Scientist: The target is a cysteine dioxygenase from Actinomycetes, possibly just one domain of it: MVDAVVAGLRGKLPPADDVLRQVPARARRGSDRSQVLHVEPDGSFSVVALISRPGQATSVHDHTTWCAVAVIAGIEYEERFSLDESGRALLLTGTGTDHAGTVSGFAPPHDIHRVTNSGATVGVSLHVYGTDIGRIGNSVRRTYDLPIVEPDEVG

The starting design is a 69-residue minibinder: DKEIEAFVKFVDAYMEKAKKRYKRLKKENGGASDEELREILLKQAREDMKGVDPMTARVVMAILVIFLP

In silico complex, binder last:
């Protein structure tokens, strides 16, 4: 599912100004960081706008469902993690920087990440979640408050 | 792969059709709000997606929501 949504959106996003204009007009409910724009009547997907200030980061968390993400404005820095064998530490497994126009996706069970607005301006991204986000509140399954260990490149 | 390419072509073709419908409906219904027109198109799209693979239908609907004003 998520790969198909990502493929359908890649290189085909509407103009950023059109999306940004629609956020206040479409918002059903939300917070200053999260605005629900659409919930499909059968609950199969939702569209949410996430808004961030420079330097603002999410928790380290994973998800209840798949998500396709389109960066509309700003720059996002993503850190991806796995749990170590003991389950008591997070291993950094990858990073990425997503500029406006980038479309990506993730799905359980290997979807632990943290996202930071690494740009100098307000960030906006659209999220397509595979559930009724308005009913469950958000997509977060678990937040992780564990030490982070980066891979060692000891020579 | 070829399956994803065929899928993307189907989605693109439907989106072009939907954009033309939106323009026609807006011209014919100059008093209707963008929200009203969008809801009409979404309802039509759900009808058009009957008999289409459920995954494909969900992707079409999601992209339509994002792309229409």
């Amino acid at each position: 599912m998520v790969d198909a949504v990502v493929a359908g959106l890649r290189g085909k996003l509407p103009p950023a100004d059109d999306v940004l204009r629609q956020v206040p007009a479409r918002a059903r409910r939300g917070s200053d960081r999260s605005q629900v724009l659409h919930v499909e009547p059968d609950g199969s997907f939702s569209v949410v706008a996430l808004i961030s200030r420079p330097g603002q980061a999410t928790s380290v968390h994973d998800h209840t469902t798949w998500c396709a993400v389109a960066v509309i404005a700003g720059i996002e820095y993503e850190e991806r993690f796995s749990l170590d064998e003991s389950g008591r530490a997070l291993l950094l497994t990858g990073t990425g920087t997503d500029h406006a126009g980038t479309v990506s996706g993730f799905a359980p069970p290997h979807d632990i990440h943290r996202v930071t607005n690494s740009g100098a301006t307000v960030g906006v991204s659209l999220h397509v979640y595979g559930t009724d986000i308005g009913r469950i509140g958000n997509s977060v399954r678990r937040t992780y408050d564990l030490p982070i260990v980066e891979p060692d490149e000891v020579g | 792969d070829k399956e994803i390419e065929a899928f993307v072509k189907f989605v693109d073709a439907y989106m072009e059709k939907a954009k033309k419908r939106y323009k026609r409906l807006k011209k014919e219904n100059g008093g209707a709000s963008d929200e009203e027109l969008r809801e009409i198109l979404l309802k039509q799209a759900r009808e058009d997606m009957k008999g289409v693979d459920p995954m494909t239908a969900r992707v079409v609907m999601a992209i339509l929501v994002i792309f229409l004003p």

Where do they meet?

Colleague: The binder's third helix lies along a nonpolar patch that includes the target's Val5, Leu9, Pro14, Phe45, Val47 and Leu126. Around it are the target's polar His38, Glu40 and Ser44, with the binder's other helices touching the margins. All the structures and effects we discuss are computed predictions, assessed at the interface rather than measured.

Scientist: What does P69L do, at the binder's C-terminal tail?

Colleague: It ranks far higher than the start and becomes the reference, the design that variants are built on and compared with. Proline only grazes the target's Gln22 and Arg26, whereas leucine reaches its Leu37 and Leu126. That hydrophobic contact seems to outweigh a lost salt bridge between binder Glu35 and target Arg28. Binder Arg38 also leaves the like-charged target Arg26, which may help.

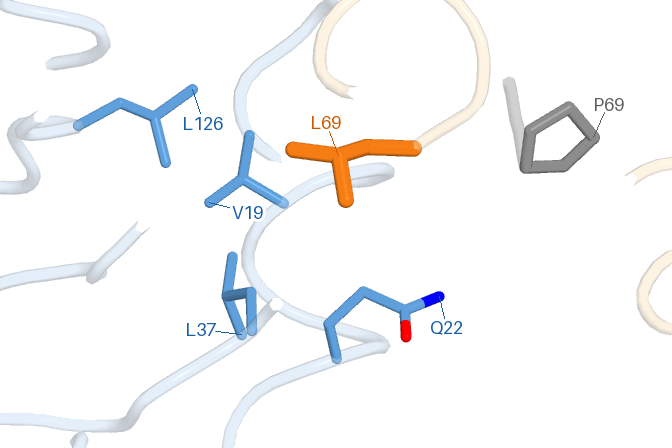
P69L, with the old side chain gray, the new one orange and the target's Val19, Gln22, Leu37 and Leu126 blue. Dashes in these pictures mark polar contacts in a single prediction; some don't hold up in repeat predictions, and the text doesn't count them.

Scientist: How about R46Y in helix 2, A62V in helix 3 and L69F?

Colleague: The ranking is essentially unchanged, so the reference stays. Tyr46 replaces a salt bridge to target Glu40 with a hydrogen bond, Val62 adds target Val128, and Phe69 adds target Gln22 and Val47. Meanwhile binder Ile66 loses target Leu126. Gains and losses may cancel.

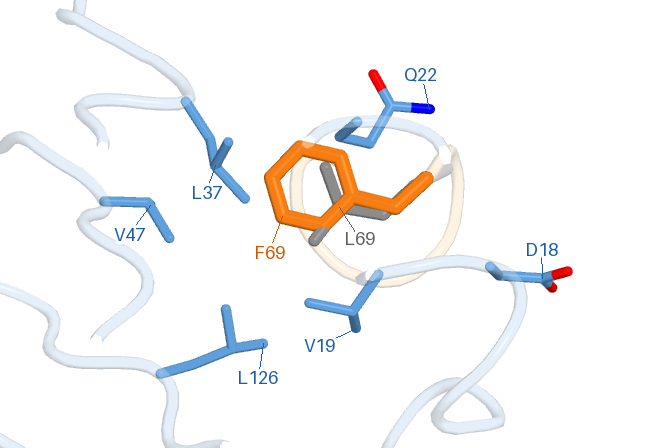
L69F among the target's Gln22, Leu37, Val47 and Leu126.

Scientist: And I63K, in helix 3?

Colleague: The modelled interface improves greatly, making this the reference. Isoleucine simply rests against the target's Gly8 and Leu9. Lysine keeps the Leu9 contact and hydrogen-bonds to the target backbone at Gly8 and Arg10. A target helix ends here, and its free carbonyls probably suit a positively charged amine.

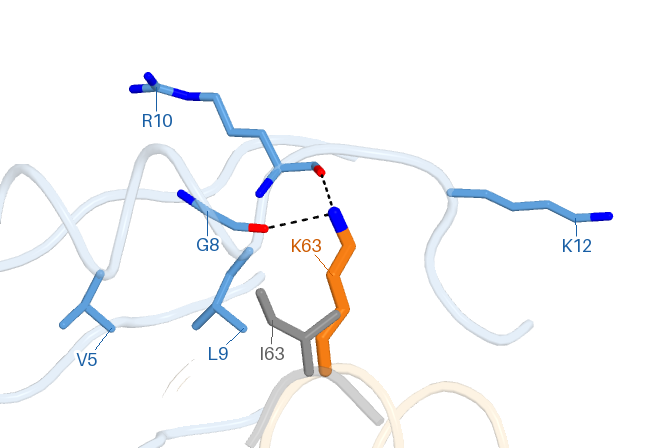
I63K beside the target's Gly8, Leu9 and Arg10.

Scientist: What about V59M, M61V and V65N together, along the same helix?

Colleague: They are strongly disfavored by the calculation. Met59 trades target Gly8 for Leu9, while Val61 still touches target Phe45. Asn65 gains a hydrogen bond to target His38 but gives up valine's contact with Phe45. Uncovering that ring or crowding position 59 could be costly, though the effects cannot be separated.

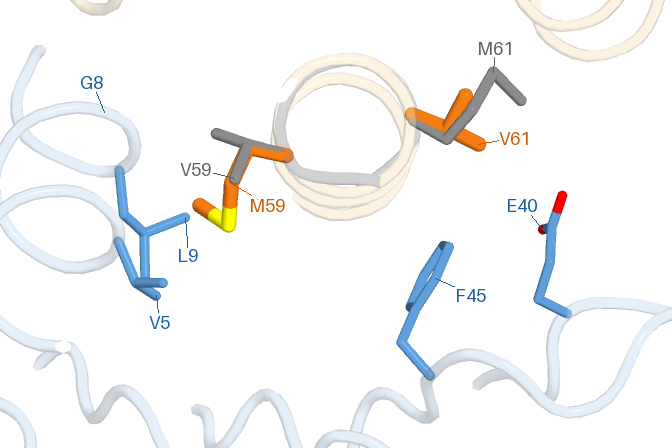
V59M and M61V with the target's Val5, Gly8, Leu9 and Phe45.

Scientist: What happens with R58F, also in helix 3?

Colleague: It ranks lower. Arg58 hydrogen-bonds to the backbone of target Ser44 and lies against target Phe45 and Trp66. With phenylalanine the binder adopts a different pose, placing the ring among the target's Leu9, Leu13, Pro14, Val47, Leu126 and Val128. That hydrophobic pocket may attract the ring at the expense of the overall fit.

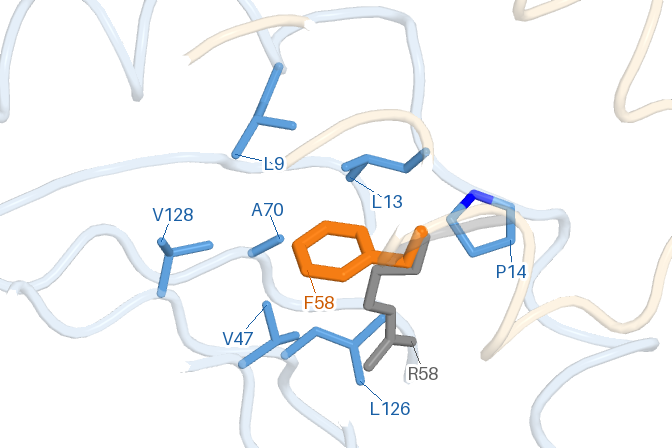
R58F, with the old binder laid onto the new pose, near the target's Leu9, Leu13, Val47 and Leu126.

Scientist: Back at the tail, what does L69S do?

Colleague: The predicted effect is negative. Leucine sits against the target's Leu37 and Leu126, but serine only brushes Leu37 and its surroundings. It is probably too short and polar to cover that surface.

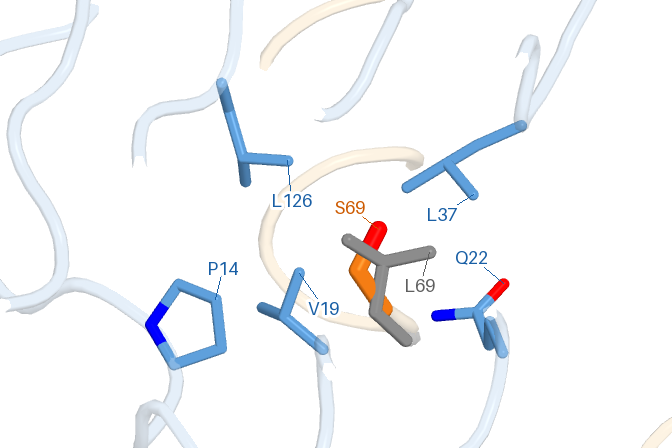
L69S with the target's Pro14, Gln22, Leu37 and Leu126.

Scientist: And V59R, in helix 3?

Colleague: That variant is much less likely to bind, by the model. Valine fits against the target's Val5 and Gly8. Arginine touches Ala4 and Val5 there, losing Gly8, and binder Met55 loses target Val5. A long, charged side chain seems ill suited to this close, nonpolar meeting of helices.

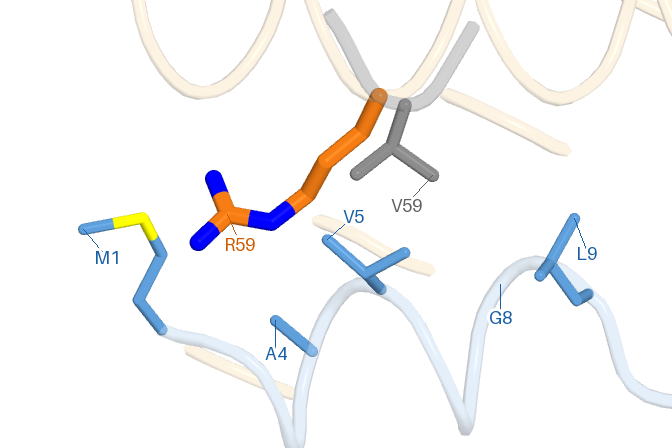
V59R beside the target's Ala4, Val5 and Gly8.

Scientist: How does I66V fare, near the end of helix 3?

Colleague: The modelled interface deteriorates. Isoleucine touches the target's Pro14 and Leu126; valine keeps Pro14 and picks up target Leu9 and Val47, but no longer reaches Leu126. The contacts alone do not settle why that is worse, though a shorter side chain may leave the pocket underfilled.

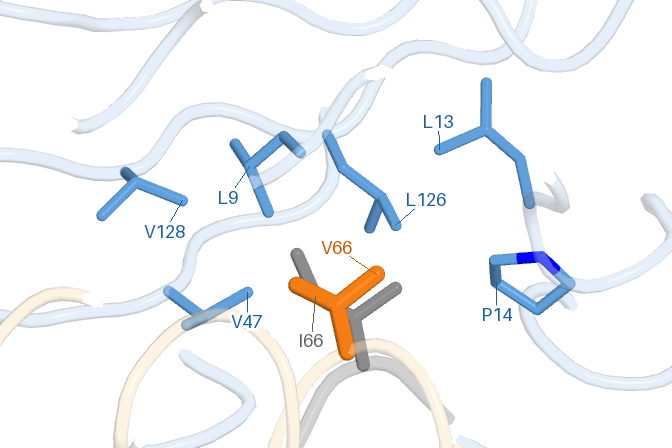
I66V among the target's Leu9, Pro14, Val47 and Leu126.

Scientist: What about M55K, at the other end of that helix?

Colleague: The calculation disfavors it. Methionine lies against the target's Met1 and Val5, while lysine meets its Met1 and Ala4. The new charge finds no partner among these nonpolar neighbors, which may explain the cost.

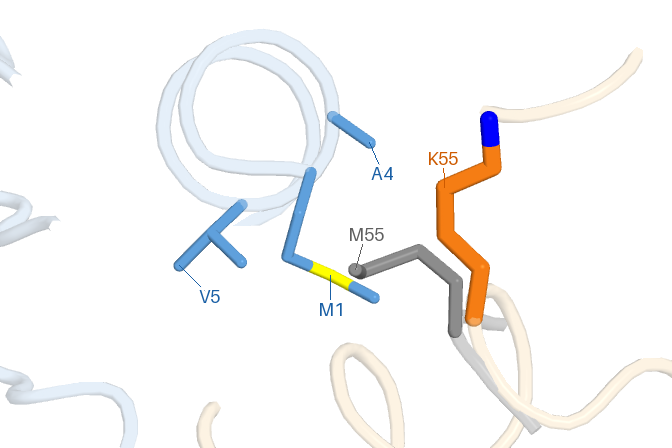
M55K with the target's Met1, Ala4 and Val5.

Scientist: Suppose F7M and V8G, in helix 1, come with R58K?

Colleague: The predicted effect is about neutral, and the edits are not kept. Met7 touches target Ala4 as phenylalanine does, while glycine loses valine's contact with target Ala7. Lys58 gives up target Ser44 and Phe45, keeps target Trp66 and adds target Met1. In this combination, the lost contacts appear dispensable.

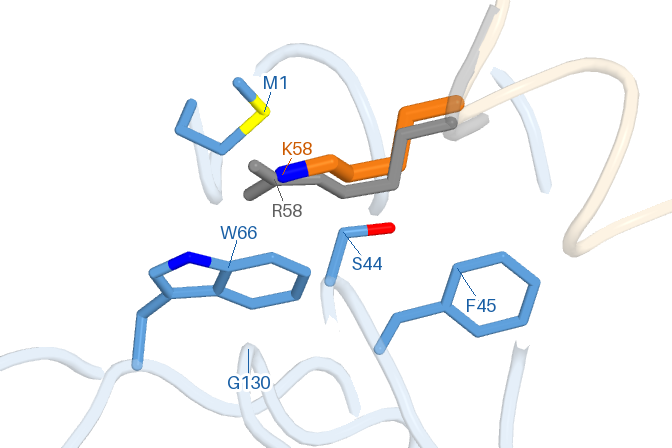
R58K near the target's Met1, Ser44, Phe45 and Trp66.

Scientist: And R58Y alone?

Colleague: It ranks far lower. Arginine's contacts around target Ser44 disappear and the pose changes, with tyrosine among the target's Leu9, Leu13, Pro14, Val47 and Leu126. This resembles the phenylalanine variant, and burying a hydroxyl in that pocket might add a further penalty.

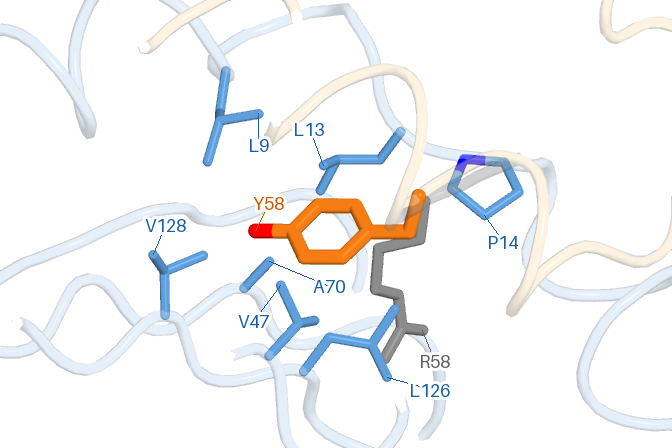
R58Y, with the old binder laid onto the new pose, near the target's Leu9, Pro14, Val47 and Leu126.

Scientist: What does K63L do?

Colleague: The modelled interface deteriorates sharply. Leucine touches the target's Gly8 and Leu9, but its side chain cannot make lysine's hydrogen bonds to the backbone. Isoleucine and leucine both fall well behind lysine here, which suggests that those bonds matter more than nonpolar contact.

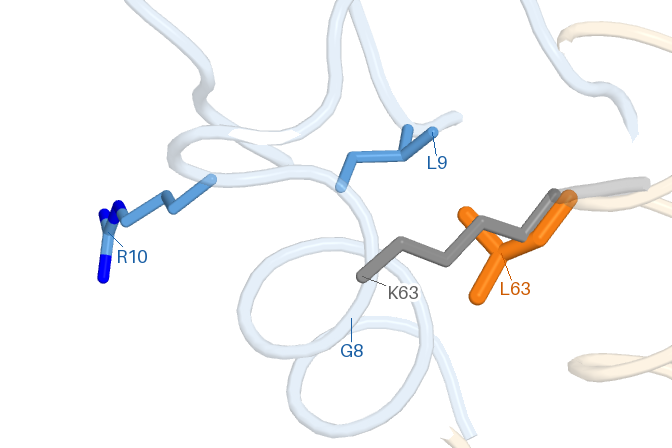
K63L beside the target's Gly8, Leu9 and Arg10.

Scientist: How about V59M, V65A and I66T, all in helix 3?

Colleague: The predicted effect is strongly negative. Met59 exchanges target Gly8 for Ala4, Ala65 meets target His38 and Phe45 with less bulk than valine, and Thr66 trades target Leu126 for Leu9, bringing a hydroxyl to the hydrophobic pocket. Any of these could contribute.

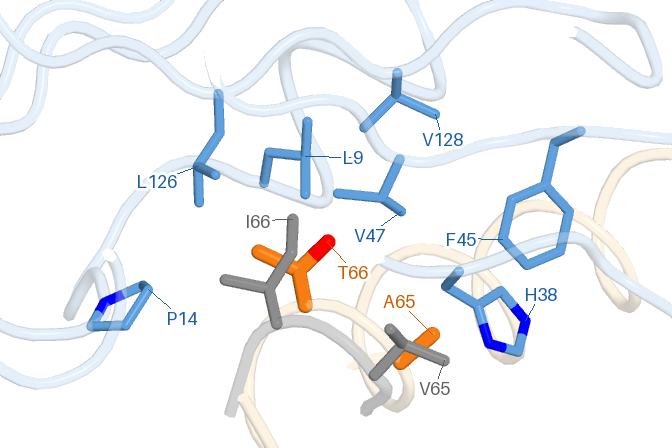
I66T and V65A with the target's Leu9, Pro14, His38 and Phe45.

Scientist: And F7M in helix 1, with A62I and I66F in helix 3?

Colleague: This variant is favored by the calculation and becomes the reference. Met7 keeps the contact with target Ala4. Where alanine touches the target's Phe45 and Val128, Ile62 also reaches its Val5 and Leu9. Phe66 retains target Pro14 and Leu126 and adds the pocket's Leu9, Leu13, Val47 and Val128. Fuller packing plausibly outweighs binder Lys63 losing its hold on target Leu9 and Arg10, but no single edit can take the credit.

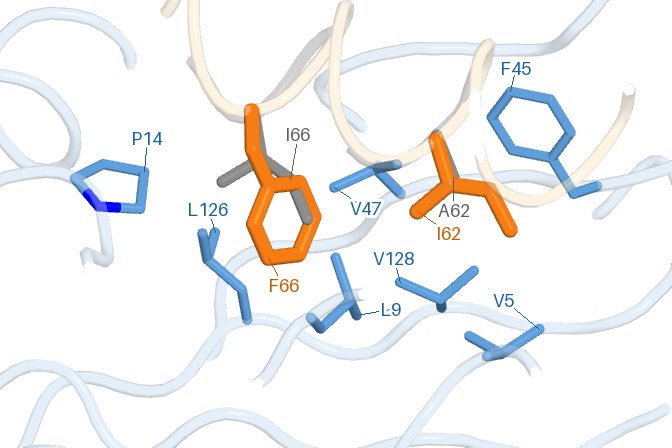
I66F and A62I among the target's Val5, Leu9, Phe45, Val47, Leu126 and Val128.

Scientist: What about L42Q and R46M in helix 2, with M55D?

Colleague: By the model, that variant is less likely to bind. Position 42 only skims target His38 with either residue. Met46 loses arginine's salt bridge to target Glu40 and its contact with target Pro41. Asp55 keeps target Met1 but loses Ala4. Either the missing ion pair or the new charge on a nonpolar surface could be responsible.

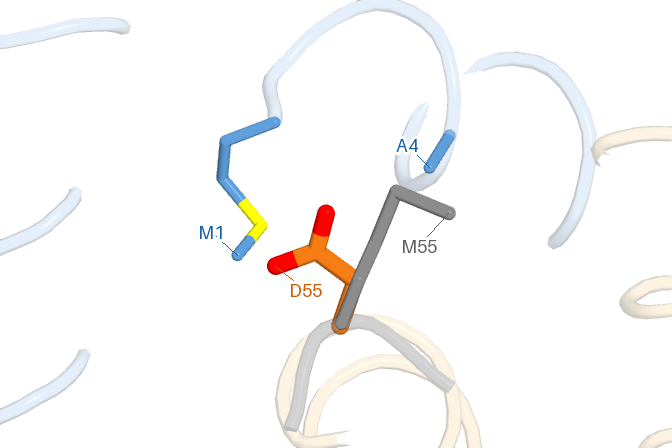
M55D beside the target's Met1 and Ala4.

Scientist: And R46F, R58Q and I62W?

Colleague: Together they rank far lower. Phe46 makes no lasting contact, so the salt bridge to target Glu40 goes again. Gln58 leaves target Met1, hydrogen-bonds to target Ser44 and touches Phe45 next to it. Trp62 trades target Leu9 for target Trp66, while binder Val59 loses target Ala4 and Val5, and binder Val65 loses target Phe45. Tryptophan may be wedging the helix away, although it is not tested alone.

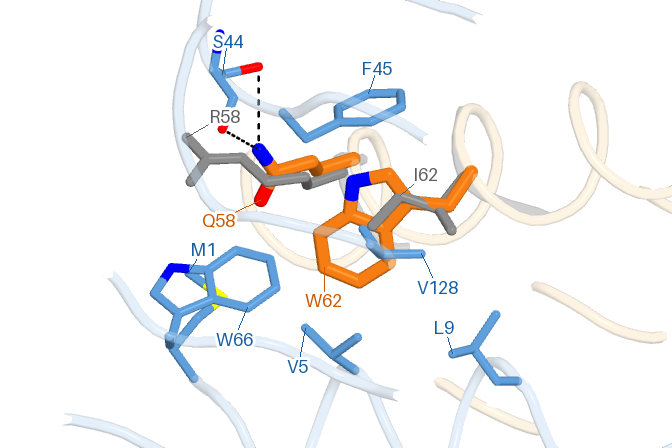
I62W and R58Q with the target's Val5, Ser44, Phe45, Trp66 and Val128.

Scientist: Which design ranks highest overall?

Colleague: The one carrying F7M, A62I, I63K, I66F and P69L. It ranks far higher than the start, and its interface is predicted with confidence. Its sequence is: DKEIEAMVKFVDAYMEKAKKRYKRLKKENGGASDEELREILLKQAREDMKGVDPMTARVVMIKLVFFLL

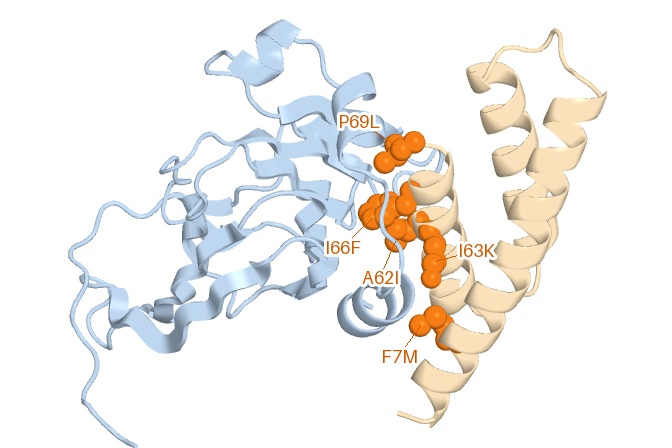
The whole final complex, with the target pale blue, the binder pale orange and the side chains that differ from the start as orange spheres.

Scientist: So what does this target want from a binder?

Colleague: The predictions favor a largely hydrophobic face on helix 3 and the tail, with a well-placed hydrogen-bond donor. The clearest preferences are Lys63, bonding to the target backbone at Gly8, and a large nonpolar residue such as Leu69 against target Leu37 and Leu126. Binder Ile62 and Phe66 fill the central patch, though their support comes from a combined variant. Around them, the predictions favor keeping the binder's compact Val59 and nonpolar Met55 and, less certainly, Val65 against target Phe45 and Arg46 paired with target Glu40. Binder position 58 suits arginine and appears to tolerate lysine.

They disfavor phenylalanine or tyrosine at 58, which change the pose, along with charge at 55 or 59, a purely aliphatic side chain at 63, and smaller residues at 66 or 69. Bulk seems useful only where there is room, and tryptophan at 62 may be too much.